Mutations in a nanobody against Mth938-like domain-containing protein

The target was Mth938-like domain-containing protein, and the chain used may be only one domain of it. The binder was a nanobody, a single antibody domain that makes contact mainly through three loops, CDR1, CDR2 and CDR3. The structures and binding effects described here were all calculated by computer; none was measured, so whether any of these designs really binds is unknown.

Target sequence: MAWEAGQGHYPYQATIDAYGDGGFRFAEMSHRGSLICLPSGMYAWHVEAAGDVTLVSLARVIESADNIDVLLIGMGPDIAAIPPEIRATLREKGVIVEAVSTGSAIRTYNVLLAENRAVGAALISVEKAR
Starting nanobody: EVQLVESGGGLVQAGGSLRLSCAASGFTFSSQQMTWYRQAPGKEREWVAAIDKSGIARYADSVKGRFTISRDNSKNTVYLQMNSLKPEDTAVYYCNVQLKTSLGTIENYWGQGTQVTVSS

Residues are counted straight along each chain, not by an antibody numbering scheme. The site on the target was built mostly from loops. One part held His9, Pro11 and Tyr12, a patch suited to aromatic packing. Pro39 and Ser40 lay in another loop, Asp66 to Asp69 formed a polar, acidic stretch, and Asn116 to Ala118 offered exposed backbone. Glu63 and Glu115 came from helices. In the starting model, the nanobody's framework residues Tyr37 and Trp47 covered the aromatic patch, while its CDRs met the rest. Each step below was made on the parent sequence, meaning the best design up to that point.

1. The first step combined Asp52 to Leu in CDR2 with Leu99 to Phe in CDR3. Asp52 sat against the target's Glu63, negative beside negative, and Leu99 only grazed Asn67. Predicted target affinity was much lower than for the parent sequence, which was kept. The model gave no reliable placement for the variant, so no new contacts could be read. Leucine removes the charge clash but offers Glu63 nothing polar, which may have contributed; the two mutations were not separated.

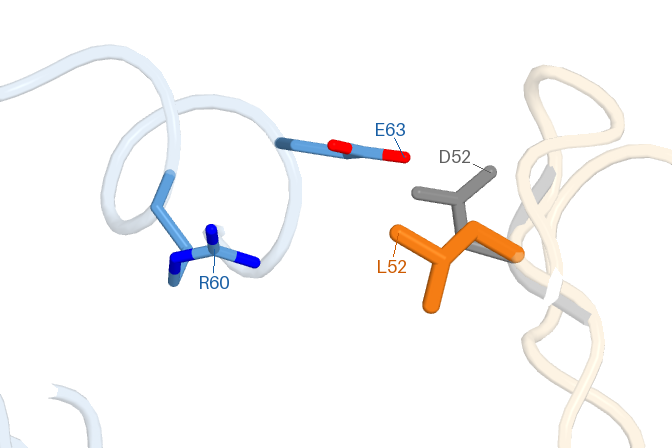
Asp52 to Leu near the target's Arg60 and Glu63, with the old side chain in gray, the new one in orange, target residues in blue, and the variant laid onto the earlier pose. The close-ups each come from a single predicted structure, whose polar contacts are dashed; some don't hold up in repeat predictions, and the text doesn't count them.

2. The next step was Gln32 to Met in CDR1. Gln32 hydrogen-bonded to the target's Asn67. When introduced into this binder, the mutation was predicted to impair binding severely, and the parent sequence stood. The variant's pose was too uncertain to interpret. Methionine is similar in length but lacks the amide, so the likely cost was the lost hydrogen bond to Asn67.

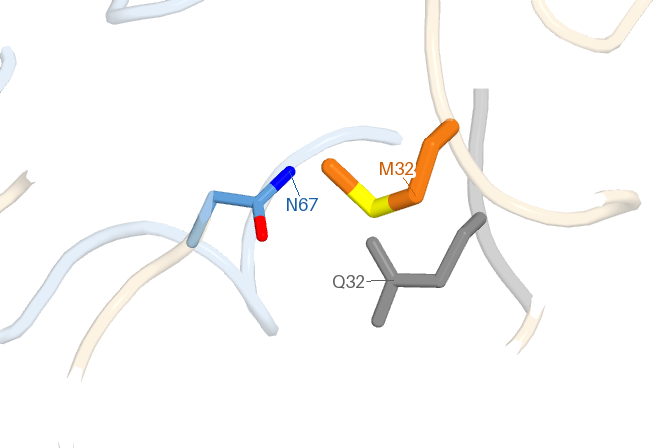
Gln32 to Met beside the target's Asn67.

3. Gln32 to Phe was then paired with Leu99 to Thr. In the parent sequence, Gln32 still held its hydrogen bond to Asn67, and Leu99 touched that same residue lightly. What the pair did, basically, was reduce predicted binding by a wide margin, so neither mutation was carried forward. Again the binder could not be placed with confidence. Phenylalanine, like methionine, cannot replace the amide's hydrogen bond, though the part played by Thr99 remained unknown.

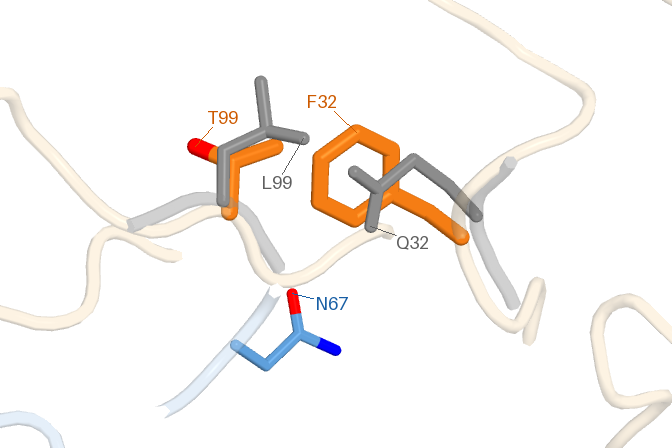
Gln32 to Phe and Leu99 to Thr near the target's Asn67.

4. This step changed Lys100 to His and Ile106 to Thr, both in CDR3. Lys100 formed a salt bridge with the target's Asp69 and packed against Asn67 and Ala118. Ile106 packed on Pro39, Asn67 and Ala118, and its backbone hydrogen-bonded to Asn116. Predicted affinity fell far below that of the parent sequence, which remained in place. No dependable pose emerged. Histidine is shorter and less reliably charged than lysine, and threonine is smaller and more polar than isoleucine, so either change could have weakened the contact.

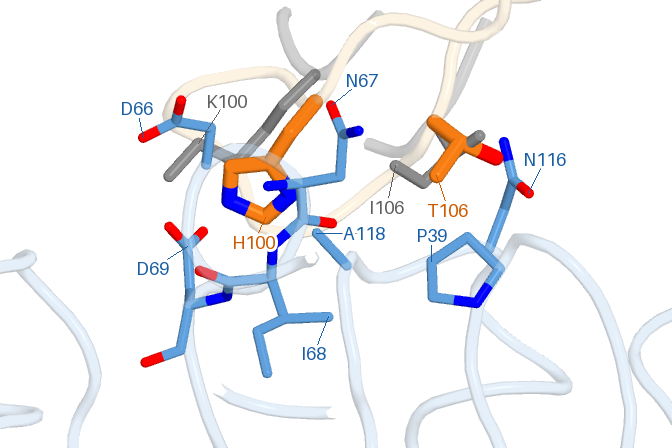
Lys100 to His and Ile106 to Thr among target residues including Pro39, Asn67, Asp69, Asn116 and Ala118, with the variant laid onto the earlier pose.

5. Three mutations came together here: Thr28 to Ile, Asp52 to Ile and Leu99 to Ala. Thr28 had no lasting target contact, Asp52 faced Glu63, and Leu99 brushed Asn67. Introduced into this binder, the set was predicted to impair binding strongly, and the parent sequence was retained. The model did not settle on a trustworthy arrangement. Isoleucine at 52, like leucine before it, would set a nonpolar side chain beside a charged glutamate, but the set does not show which mutation mattered.

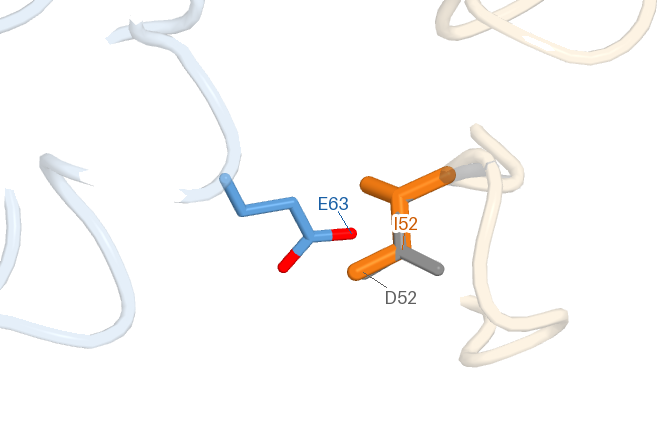
Asp52 to Ile near the target's Glu63, with the variant laid onto the earlier pose.

6. Gly104 to Glu and Thr105 to Gln altered neighboring CDR3 positions. Gly104 made a backbone-to-backbone hydrogen bond with the target's Ala118, and Thr105 packed on Asn116. What this pair did, basically, was cut predicted binding sharply; both mutations were dropped. The new contacts could not be assigned. Both replacements are bulkier than the originals, so crowding where the loop ran close to the target is a reasonable guess.

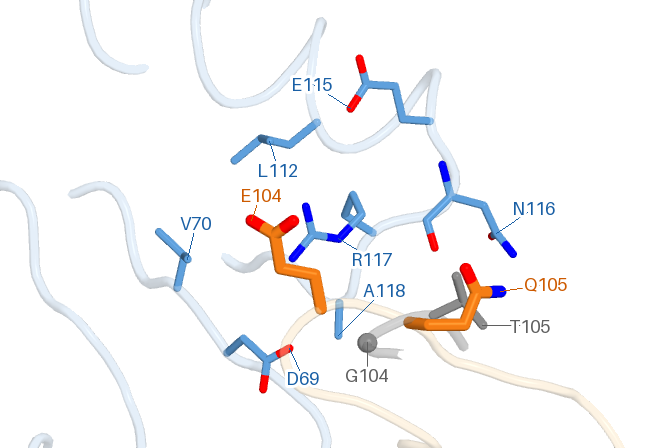
Gly104 to Glu and Thr105 to Gln near target residues including Glu115, Asn116, Arg117 and Ala118, with the variant laid onto the earlier pose.

7. Thr105 to Lys was tested alone. The threonine packed against the target's Asn116. Predicted target affinity was much lower than that of the parent sequence, which was left unchanged. Here too, the pose was unreliable. Lysine is much longer than threonine and carries a charge, so it probably fitted poorly in the space beside Asn116.

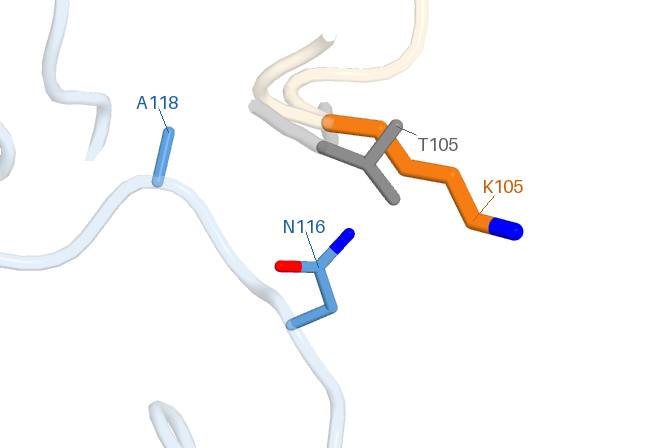
Thr105 to Lys near the target's Asn116 and Ala118, with the variant laid onto the earlier pose.

8. The next pair was Tyr59 to Phe in CDR2 and Gln98 to Lys in CDR3. Tyr59 had no steady contact with the target, while the side chain of Gln98 hydrogen-bonded to the backbone of Pro39 and packed on it. Introduced into this binder, the pair was predicted to improve binding, and both mutations joined the parent sequence. Phe59 still made no steady contact, and Lys98 only skimmed Pro39 and Asn67. The listed contacts therefore do not explain the gain, and it cannot be assigned to either mutation.

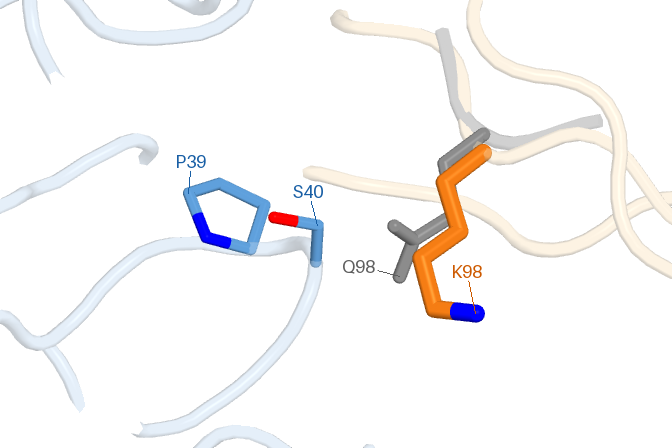
Gln98 to Lys near the target's Pro39 and Ser40.

9. Ala57 to Ser, Arg58 to Tyr and Gly104 to Gln were then combined. Ala57 lacked a steady contact, Arg58 lay near the target's Arg60 with the same charge, and Gly104 kept its backbone hydrogen bond to Ala118. What the trio did, basically, was reduce predicted binding greatly, so the parent sequence did not change. The variant yielded no firm pose. Glutamine, like the earlier glutamate, adds a side chain where glycine had none, and this may have disturbed the close backbone contact; the other two mutations could also have contributed.

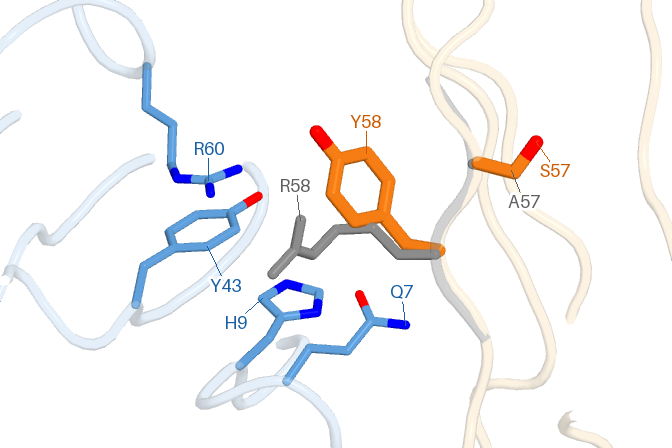
Arg58 to Tyr and Ala57 to Ser near the target's Gln7, His9, Tyr43 and Arg60, with the variant laid onto the earlier pose.

10. Ser54 to Thr was a small change in CDR2. Ser54 hydrogen-bonded to the target's Glu63 through both its side chain and its backbone. Predicted target affinity was about the same as for the parent sequence, and serine was kept. Thr54 no longer showed a steady target contact, so the contacts alone would have suggested a loss that the prediction did not show.

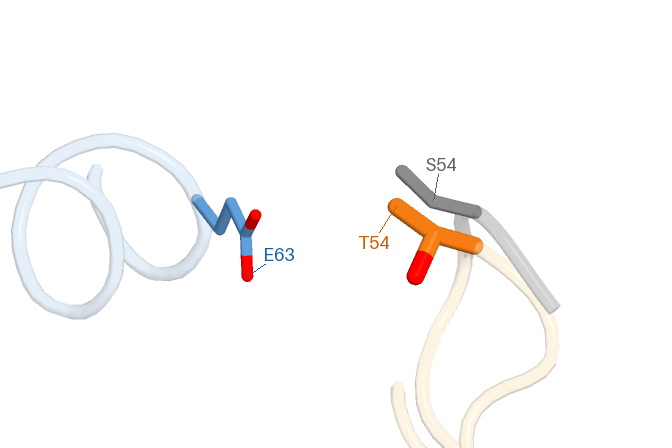
Ser54 to Thr beside the target's Glu63.

11. This step joined Ser31 to Ala, Gln32 to Arg and Ser54 to Asp. Ser31 lightly touched the target's Asp66, Gln32 hydrogen-bonded to Asn67, and Ser54 hydrogen-bonded to Glu63. Introduced into this binder, the set was predicted to impair binding, and none of it was carried forward. Arg32 preserved the bond to Asn67, and the backbones of Lys98 and Lys100 gained bonds to that residue, but Ala31 lost its contact. Asp54 now sat near Glu63 with like charge, a plausible source of the loss, though not an isolated one.

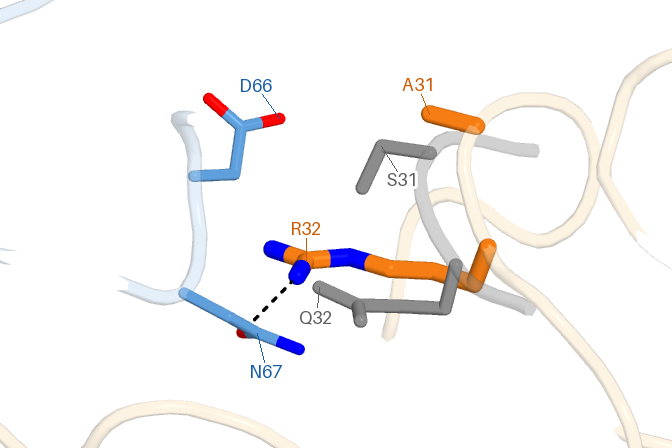
Gln32 to Arg and Ser31 to Ala near the target's Asp66 and Asn67.

12. Ser31 to His was paired with Asp52 to Asn. Ser31 grazed Asp66, and Asp52 remained close to Glu63 with the same negative charge. What the pair did, basically, was lower predicted binding by a large amount, leaving the parent sequence as it was. There was no reliable pose from which to read contacts. Asparagine removes the like charge, so the old contacts offer no clear reason for the result.

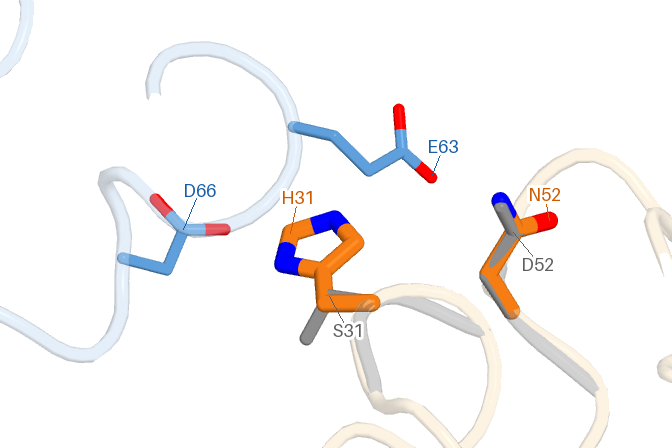
Asp52 to Asn and Ser31 to His near the target's Glu63 and Asp66, with the variant laid onto the earlier pose.

13. Arg58 to Pro was made alone. Arg58 stood near the target's Arg60, positive beside positive. Predicted affinity was much lower than for the parent sequence, and arginine stayed. Pro58 packed on His9, but the whole pose shifted and Asp52 moved away from Glu63. Losing two like-charge pairings should have helped, so these contacts do not account for the drop.

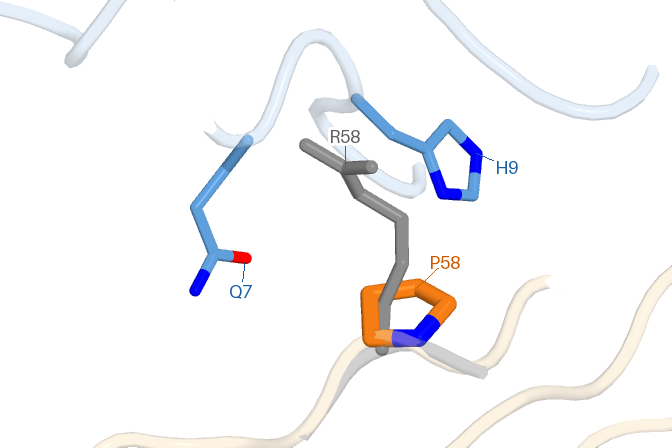
Arg58 to Pro near the target's Gln7 and His9, with the old binder laid onto the new pose.

14. Asp52 to Ile, Lys53 to Arg and Ile106 to Val were combined. Asp52 lay near Glu63; Lys53 packed on Glu63 and formed a salt bridge with Asp66; Ile106 packed on Pro39, Asn67 and Ala118. Introduced into this binder, the set was predicted to impair binding badly, and all three mutations were discarded. The new arrangement could not be trusted. Arginine keeps lysine's charge and valine is only slightly smaller than isoleucine, so the nonpolar residue beside Glu63 is a plausible suspect, but no more than that.

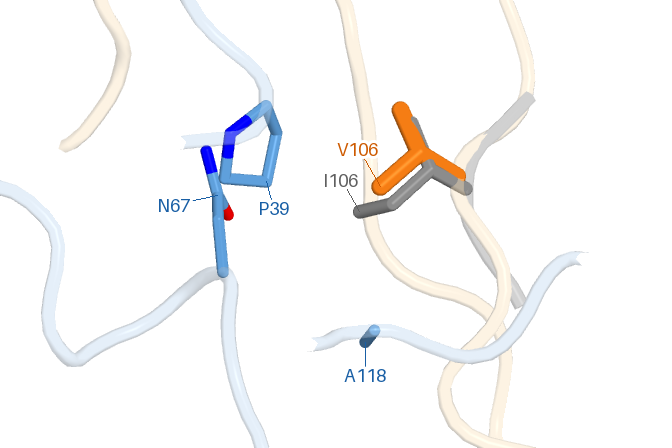
Ile106 to Val near the target's Pro39, Asn67 and Ala118, with the variant laid onto the earlier pose.

15. Ser31 to His, Asp52 to Asn and Arg58 to Pro were now introduced together. The old residues barely met Asp66, sat beside Glu63 with like charge, and sat beside Arg60 with like charge, respectively. What the trio did, basically, was boost predicted binding, and all three entered the parent sequence. His31 hydrogen-bonded to Asp66, Asn52 packed on Glu63, and Pro58 packed on His9. Relief of both like-charge pairings may have helped, but the benefit belongs to the combination: Pro58 alone had done poorly, and so had His31 with Asn52.

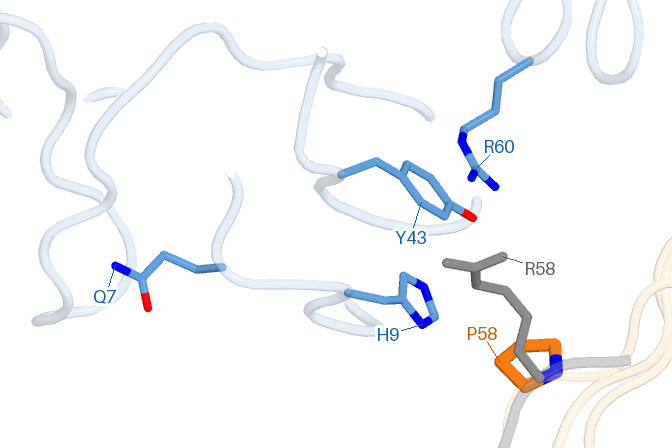
Arg58 to Pro near the target's Gln7, His9, Tyr43 and Arg60.

16. Asn52 to Ile followed as a single mutation. Asn52 packed on the target's Glu63. Predicted target affinity was much lower than for the parent sequence, so asparagine was kept. Ile52 made only slight contact with Arg60 and Glu63. A nonpolar side chain is a poor partner for these charged residues, which probably explains at least part of the loss.

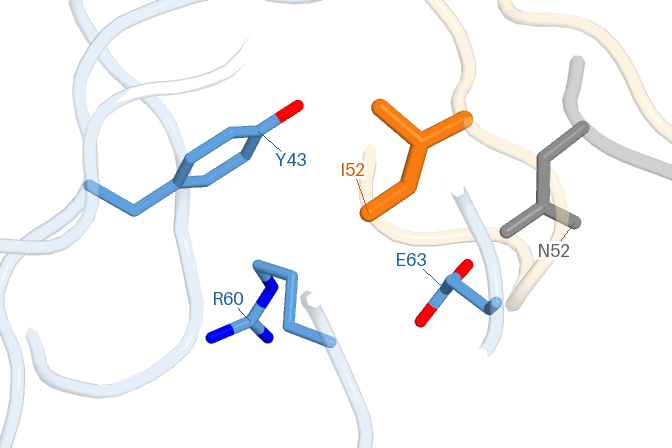
Asn52 to Ile near the target's Tyr43, Arg60 and Glu63.

17. His31 to Arg changed CDR1 once more. His31 hydrogen-bonded to the target's Asp66. Introduced into this binder, the mutation was predicted to improve binding, and Arg31 was carried forward. It formed a salt bridge with Asp66, and Lys53 gained one with the same residue. Arginine's dependable positive charge probably suited this aspartate better than histidine did.

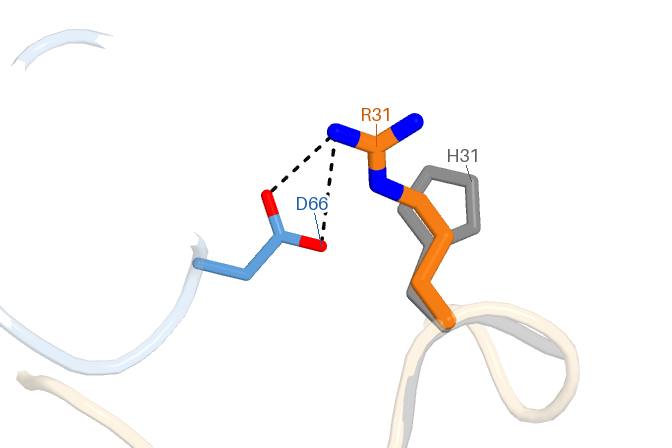
His31 to Arg beside the target's Asp66.

The best design was the one produced by that step. It carried Arg31, Asn52, Pro58, Phe59 and Lys98, and its predicted binding was far better than that of the starting nanobody.

Final nanobody: EVQLVESGGGLVQAGGSLRLSCAASGFTFSRQQMTWYRQAPGKEREWVAAINKSGIAPFADSVKGRFTISRDNSKNTVYLQMNSLKPEDTAVYYCNVKLKTSLGTIENYWGQGTQVTVSS

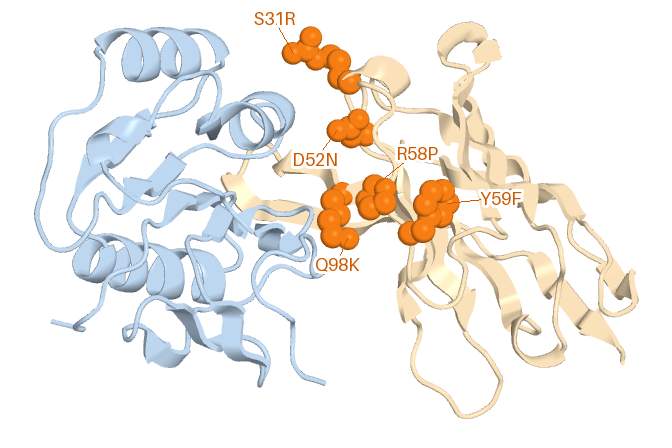
The whole final complex, with the target in pale blue, the binder in pale orange, and the side chains that differ from the start shown as orange spheres.

What this target wants from a binder, as far as the predictions go, is positive charge facing its acidic loop, polar groups near Glu63 and Asn67, and a close-fitting CDR3. At position 31 they favor arginine, which can pair with Asp66. At 32 they favor a side chain that can hydrogen-bond to Asn67; methionine failed alone, and phenylalanine failed in a pair. At 52 they favor asparagine over aspartate in the company of His31 and Pro58, and they disfavor nonpolar residues, most clearly isoleucine. Serine at 54 can bond to Glu63, but threonine was predicted to do equally well; aspartate there is best avoided, though it was tested only in a group.

In CDR3, the predictions favor keeping Gly104 free of a side chain and Thr105 small, although only lysine at 105 was tested alone. Lys100, paired with Asp69, and the nonpolar Ile106 look worth keeping, but their replacements were never isolated. Lys98 came with Phe59, so its own value is unsettled. Proline at 58 was favored only alongside His31 and Asn52, a reminder that a mutation can fail alone and still belong to a better set. Tyr37 and Trp47 covered the aromatic patch throughout and were never varied, so keeping them is the cautious choice.